Designing a minibinder for a Puia dinghuensis cupin protein

The starting design is an 83-residue minibinder with three helices, the first lying along the target, a cupin type-2 domain-containing protein from Puia dinghuensis. Every structure and every effect on binding described here is computed, not measured.

Target sequence: MNKIIQTAPPLAGNAMGLTKGDFWVAEWQDPGGPPGPPRYIAPLHIHHKDDEAWYVLEGSLCVQSGDAIVEAHAGAGVFVPKGTPHTYWNPSQQKTRYLLIMTAKIYSLIRDIHEMTDRSPARLKALFEKYDSELLG

Starting design: MDFYKFLIHNYIMQLYSLAQQAKKYGKKGSEEIDELYDEVTDEFIDKSVDYIEKNEPTEEEAYEELSKIMNKTSEEFIEKLKK

Structure prediction before any mutation:
């Protein structure tokens, strides 16, 4: 059954996609924090077979891709190709809202992370490996 | 996907990132860091779930309060990592 999926603004943690579809889009938010070293939203990791992208709706988002760091502001996006180590963070003290655009495999990884009961580092590393991904540390 | 689970688990991934940095640049061994990570993630979850169950917050209220809980948890974790 093909359904048109429309979320209320903001997506509010809801993901847009189909179970057997090719890609998913989720809207997420980071409130910002005090000045200091990056508060990485995700650990440094790699998706060996899957691309991933961000599109900023409000505020800004820093994305590290390999050795490069890019700061995207509202209306800009960042694309990280498969096989590239990456992480990202909100560099500011203010809210950022952004879309995460990902393959169905990476959405499945995120969903399984959200359902974990044992969140030990060994269990998390095993879960990333299940989805052709790797936590780097 | 449950919104509160989404938010809690995103913050747990930030705590994992702190542990990852500590293993790379800190003086403590990986096993000790993992034990501290397990301790602080359990504490963060307990405090966050308690807040959610008592207040039934809106999404904006949850973002605001859980960020405060996370900031305190991060400060505690950083202090433990230094000792």
């Amino acid at each position: 059954m093909n359904k048109i999926i429309q979320t209320a603004p903001p997506l509010a943690g809801n993901a847009m996609g189909l179970t057997k579809g090719d890609f998913w889009v989720a809207e997420w938010q980071d409130p910002g924090g005090p000045p200091g070293p990056p508060r990485y939203i995700a650990p440094l990791h790699i998706h060996h077979k899957d691309d991933e992208a961000w599109y900023v709706l409000e505020g800004s988002l820093c994305v590290q891709s390999g050795d490069a760091i890019v700061e995207a502001h509202a209306g800009a996006g960042v694309f990280v190709p498969k096989g590239t180590p990456h992480t990202y963070w909100n560099p500011s003290q203010q809210k950022t809202r952004y879309l995460l655009i990902m393959t169905a495999k990476i959405y499945s990884l995120i969903r399984d992370i959200h359902e974990m009961t044992d969140r030990s580092p060994a269990r998390l590393k095993a879960l990333f490996e299940k989805y052709d991904s790797e936590l780097l540390g | 996907m449950d919104f509160y689970k989404f938010l809690i688990h995103n913050y747990i991934m930030q705590l994992y990132s702190l542990a990852q940095q500590a293993k790379k640049y800190g003086k403590k061994g990986s096993e000790e860091i993992d034990e501290l990570y397990d301790e602080v993630t359990d504490e963060f979850i307990d405090k966050s779930v308690d807040y959610i169950e008592k207040n039934e917050p809106t999404e904006e209220e949850a973002y605001e309060e859980l960020s405060k809980i996370m900031n305190k948890t991060s400060e505690e974790f950083i202090e433990k990592l230094k000792k």

On binder helix 1, Phe6, His9 and Ile12 lie near the target's His114 and Arg119, while Met13, Tyr16 and Gln20 gather around its Pro43. Helix 2 reaches target Pro121, and helix 3 meets target Gln29 and Pro31. Each variant is compared with the parent, the best design up to that point.

1. Problem: How does a variant with H9F and Q21V, both in helix 1, fare? Solution: It underperforms the parent in silico. Binder His9 hydrogen-bonds to the target's His114 backbone and Arg119, whereas phenylalanine only rests against Ile113 and His114. Binder Val21 keeps little of the glutamine's contact with target Tyr40. Either loss could be responsible, and the parent stays.

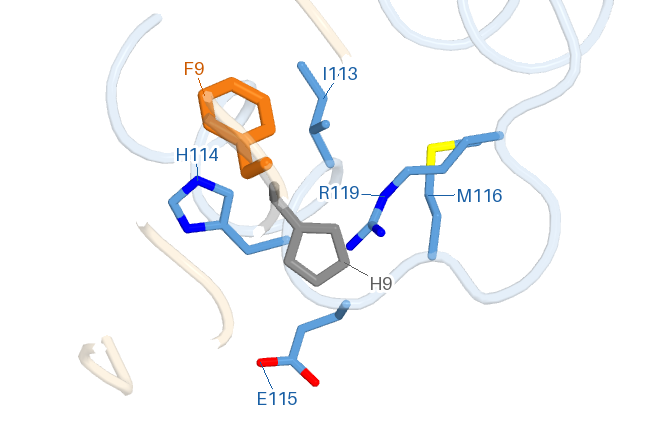
H9F is shown near target Ile113, His114 and Arg119, with the old side chain gray, the new one orange and target residues blue. Each close-up shows one of several predicted models, with close polar atoms joined by dashes; the discussion ignores those that don't recur across predictions.

2. Problem: What follows from H9Q with Q20N in helix 1? Solution: Predicted affinity falls sharply. In the parent, binder Gln20 hydrogen-bonds to the backbone of target Leu44 and Leu136, and the shorter asparagine may not reach. The variant cannot be placed reliably, however, so the effects at positions 9 and 20 remain uncertain.

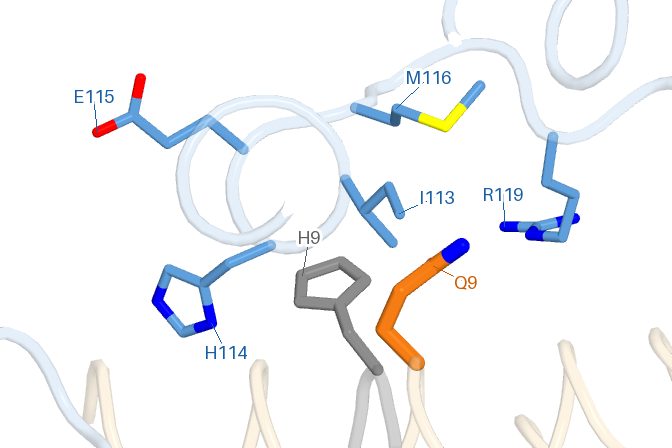
H9Q is shown with target His114, Met116 and Arg119.

3. Problem: What does Q14H do in helix 1? Solution: The variant scores below the parent. Binder Gln14 hydrogen-bonds to target Asp30 and lies against Ile41. With no dependable model of the variant, what histidine does in its place is unknown.

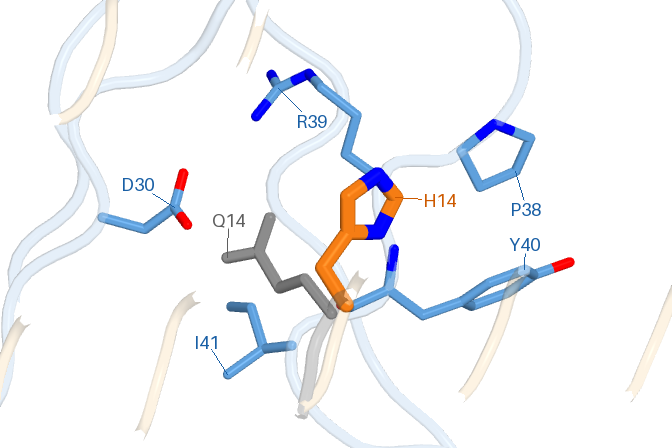
Q14H is shown with target Asp30, Tyr40 and Ile41.

4. Problem: How does F6L in helix 1 combine with I45W in helix 2? Solution: Predicted affinity falls. Binder Phe6 spans target Gly13, Trp28 and His114, but leucine retains only His114. Binder Trp45 leans on target Arg119, which isoleucine only grazes. Elsewhere, binder Gln14 and Gln20 lose hydrogen bonds to target Asp30 and Leu44, so the added packing apparently fails to offset the losses.

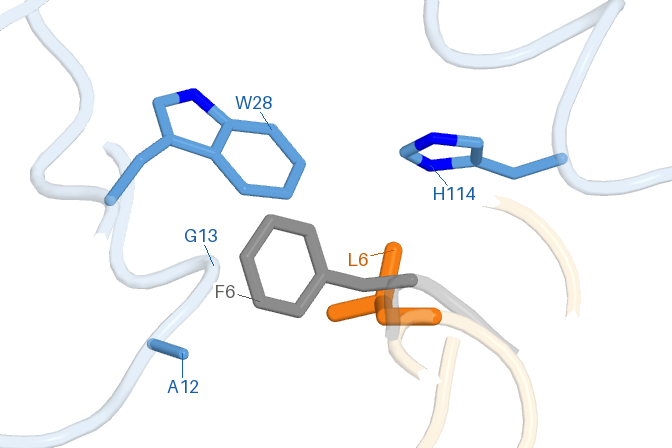
F6L is shown with target Gly13, Trp28 and His114.

5. Problem: What is the effect of E60Y in helix 3? Solution: The variant scores far below the parent. Binder Glu60 has no persistent contact with the target here, and the tyrosine variant yields no trustworthy placement. The contacts do not explain the drop.

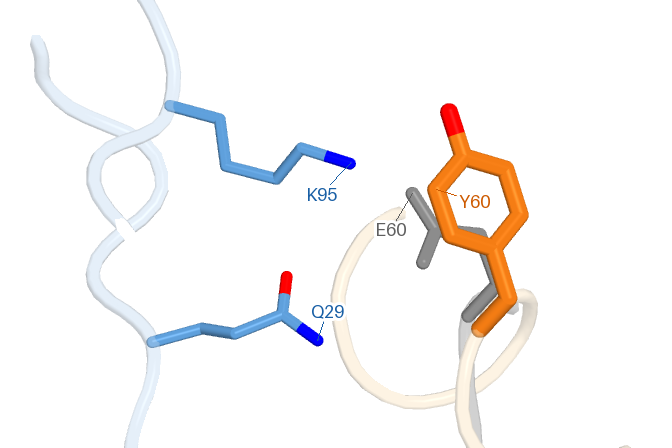
E60Y is shown with target Gln29 and Lys95.

6. Problem: How does D38N in helix 2 compare? Solution: It outperforms the parent in silico and is carried forward. At binder position 38, both aspartate and asparagine merely brush target Ser120 and Pro121. Removing a negative charge may help, but the contacts offer no explanation.

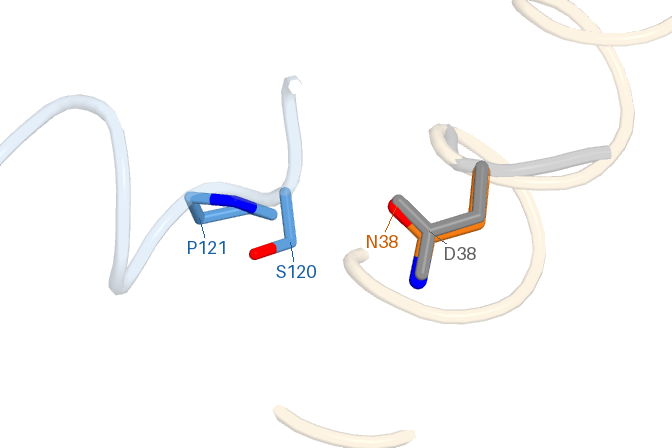
D38N is shown with target Ser120 and Pro121.

7. Problem: What happens with Q21H in helix 1? Solution: Predicted affinity falls. Binder Gln21 rests against target Tyr40, while histidine finds no lasting partner. Binder Asn71 gains a hydrogen bond to target Arg39, but binder Met13 and Gln14 lose touch with target Phe128 and Ile41. The flexible glutamine seems better able to reach Tyr40 than histidine or the earlier valine.

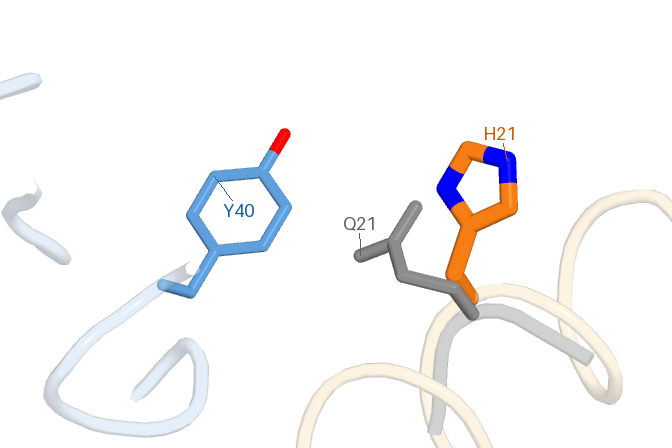
Q21H is shown with target Tyr40.

8. Problem: Where does Y16D, in helix 1, leave the design? Solution: It underperforms the parent in silico by a wide margin. Binder Tyr16 nestles among target Pro43, Pro121, Leu124 and Leu135 and hydrogen-bonds to the Gly137 backbone. Aspartate keeps none of this, and the binder shifts, picking up contacts with target Pro37 and Arg39. A short, charged side chain is probably a poor match for this nonpolar patch.

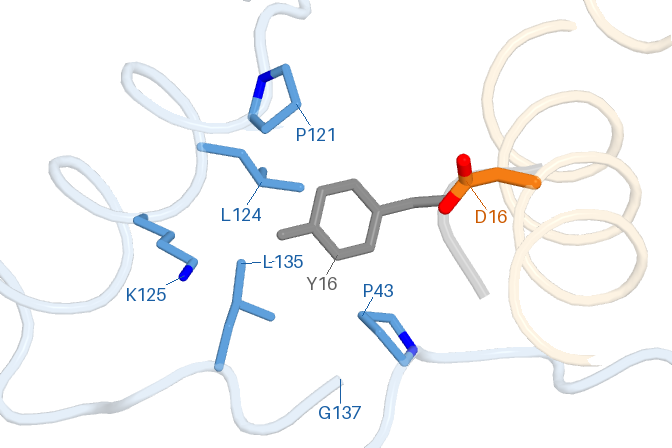
Y16D is shown with target Pro43, Pro121, Leu124, Leu135 and Gly137.

9. Problem: What comes of H9N with M13L in helix 1? Solution: Predicted affinity rises, and the variant becomes the parent. Binder His9 hydrogen-bonds to the backbone of target His114; asparagine extends this to the backbone of Ile113 and Met116 and also bonds to Arg119. Binder Leu13 keeps methionine's contacts with target Pro43 and Ile113 but not Phe128. The compact amide looks well suited to this backbone, although the pair cannot show which mutation brings the gain.

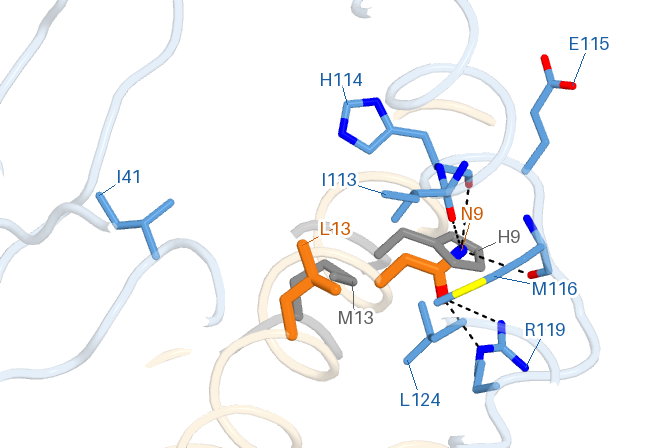
H9N and M13L are shown with target Ile113, His114, Met116 and Arg119.

10. Problem: How do K5L and L13F, both in helix 1, perform? Solution: The variant scores far below the parent and has no reliable modelled position. Binder Lys5 hydrogen-bonds to the backbone of target Glu115, which a leucine side chain cannot do. Phenylalanine might also crowd the space binder Leu13 occupies beside target Pro43 and Ile113. Neither explanation is tested separately.

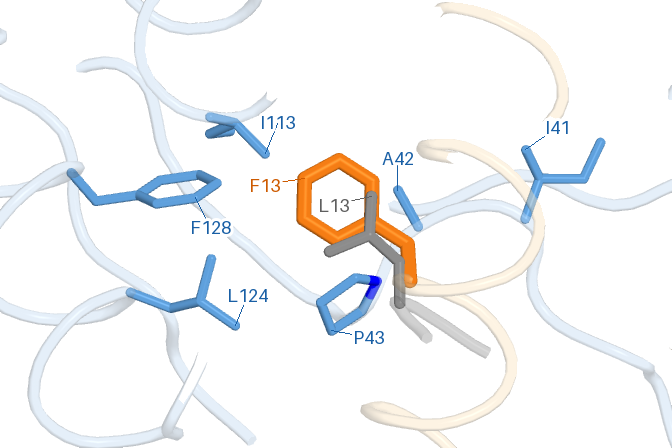
L13F is shown with target Pro43, Ile113 and Phe128.

11. Problem: What results from the neighboring helix 1 mutations N9D and N10Y? Solution: Predicted affinity falls steeply. Binder Asp9 forms a salt bridge with target Arg119 but gives up asparagine's backbone hydrogen bonds, plausibly because a carboxylate cannot donate them. Binder position 10 trades a hydrogen bond to target His114 for tyrosine contacts with Asp30 and Ile41. Binder Lys5 also moves close to the similarly charged target Arg119, so several changes may contribute.

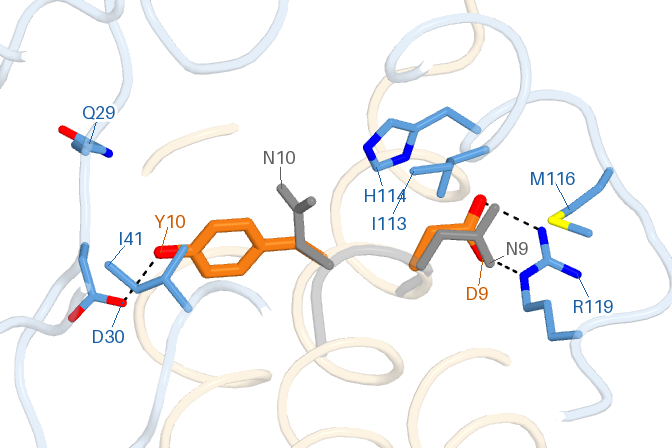
N9D and N10Y are shown with target Asp30, Ile41, His114 and Arg119.

12. Problem: How does N9F in helix 1 fare alongside E79K in helix 3? Solution: The variant greatly underperforms the parent in silico. Phenylalanine cannot reproduce the side-chain hydrogen bonds of binder Asn9, while binder Glu79 has no regular target contact to lose. Position 9 is the likelier cause, but the variant's placement is too uncertain to confirm it.

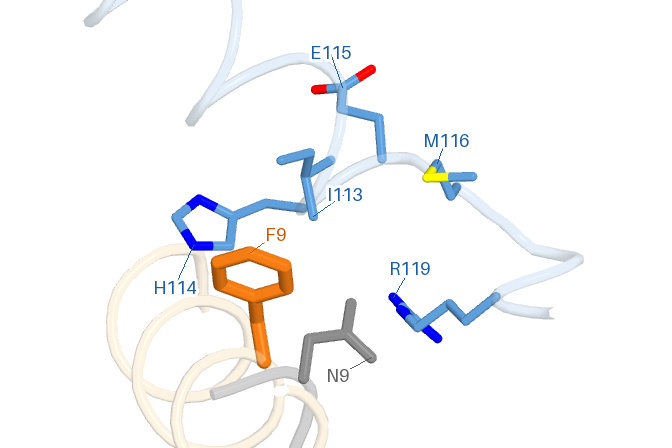
N9F is shown with target Ile113, His114, Met116 and Arg119.

13. Problem: What about K5L together with N9F in helix 1? Solution: Predicted affinity drops far below the parent's. Both mutations put nonpolar side chains where the binder hydrogen-bonds to the target backbone from Ile113 to Met116. Again no credible complex emerges, and the two effects cannot be separated.

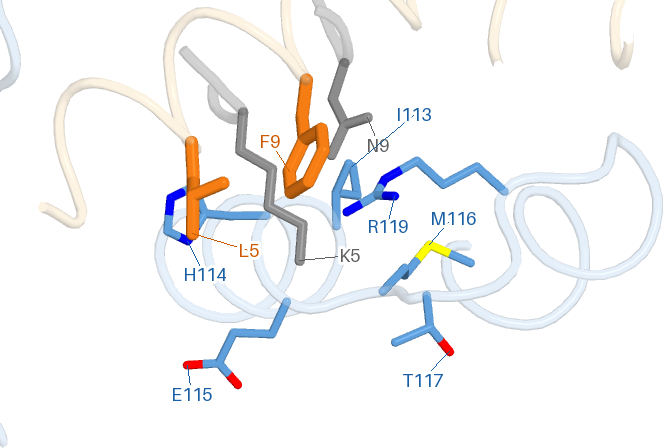
N9F and K5L are shown with target His114, Glu115, Met116 and Arg119.

14. Problem: What does I12E do in helix 1? Solution: The variant scores far below the parent. Binder Ile12 lies against target Arg119, and glutamate keeps that contact while adding a salt bridge. However, binder Asn9 loses its hydrogen bonds to the backbone of target Ile113 and Met116. The new charge pair may disturb a more valuable arrangement nearby.

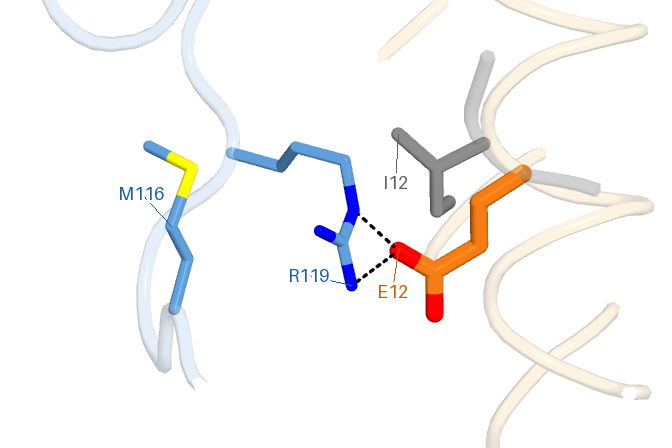
I12E is shown with target Met116 and Arg119.

15. Problem: How does the helix 1 pair F6H and Q14H compare? Solution: It outperforms the parent in silico, and both mutations are kept. At binder position 6, histidine gives up target Trp28, stays against His114 and adds a hydrogen bond to Glu115. Binder Gln14 only skims the target in this parent, whereas His14 lies against target Arg39 and bonds to the Tyr40 backbone. Binder Glu60 and Asn71 also engage target Lys95 and Arg39, respectively. Since Q14H alone scores below its parent in variant 3, the gain may reflect F6H, the changed background or the combination.

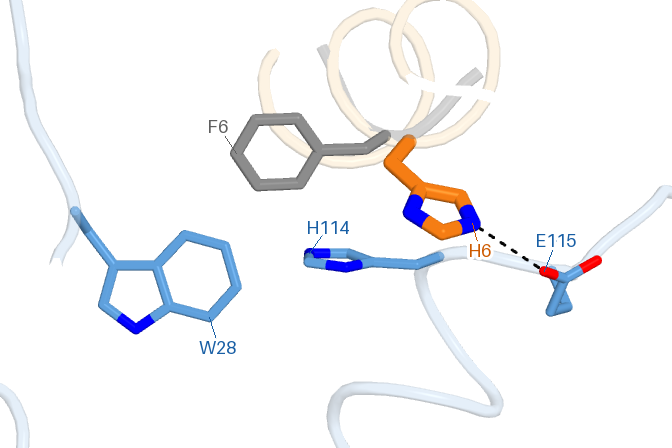
F6H is shown with target Trp28, His114 and Glu115.

16. Problem: What is the effect of N9H in helix 1? Solution: Predicted affinity falls sharply, and the parent stays. Binder His9 touches target Ile113 and His114 but makes none of asparagine's hydrogen bonds, and binder Lys5 and His6 lose their bonds to target Glu115. This single mutation isolates position 9 and suggests that the small amide also helps seat its neighbors.

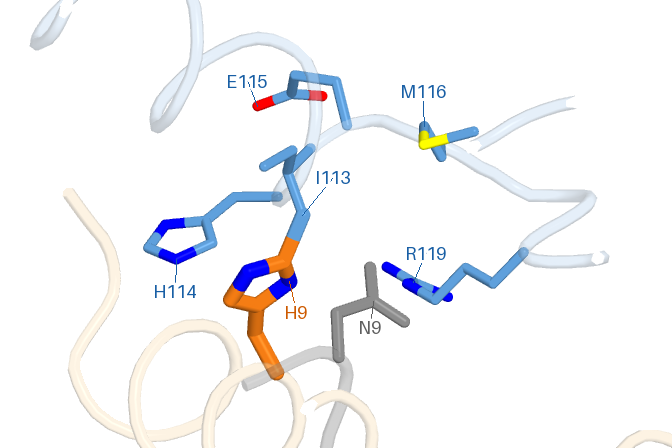
N9H is shown with target Ile113, His114, Glu115 and Arg119.

The best design is variant 15, carrying F6H, H9N, M13L, Q14H and D38N. It scores far above the starting design, and its interface is predicted with confidence.

Final design: MDFYKHLINNYILHLYSLAQQAKKYGKKGSEEIDELYNEVTDEFIDKSVDYIEKNEPTEEEAYEELSKIMNKTSEEFIEKLKK

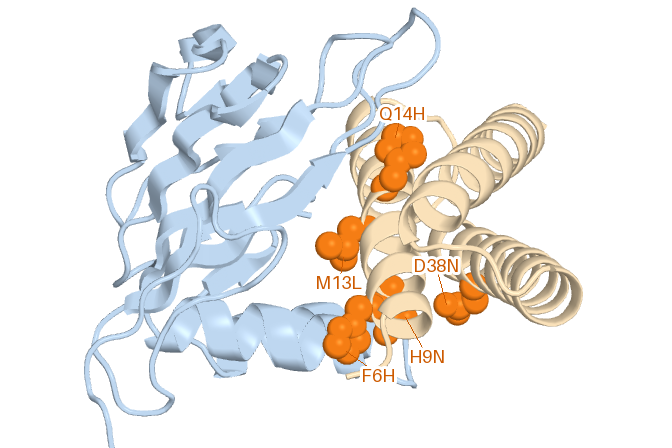
The final complex is shown with the target pale blue, the binder pale orange and the side chains that differ from the start as orange spheres.

The predictions favor an interface carried by binder helix 1. Position 9 is best served by asparagine, which bonds to the target backbone at Ile113, His114 and Met116 and to Arg119. Position 16 suits a large aromatic such as tyrosine, covering the target's proline and leucine patch, and position 12 suits uncharged isoleucine beside target Arg119. Glutamine at 21 reaches target Tyr40, while the other helices do better with neutral asparagine at 38 and glutamate at 60. Support for Lys5, His6, Asn10, Leu13, His14 and Gln20 in the binder rests on paired mutations and is less certain. The predictions argue against rings at position 9, acids at 12 or 16, histidine at 21, tyrosine at 60, and salt bridges to target Arg119 that come at the cost of backbone hydrogen bonds.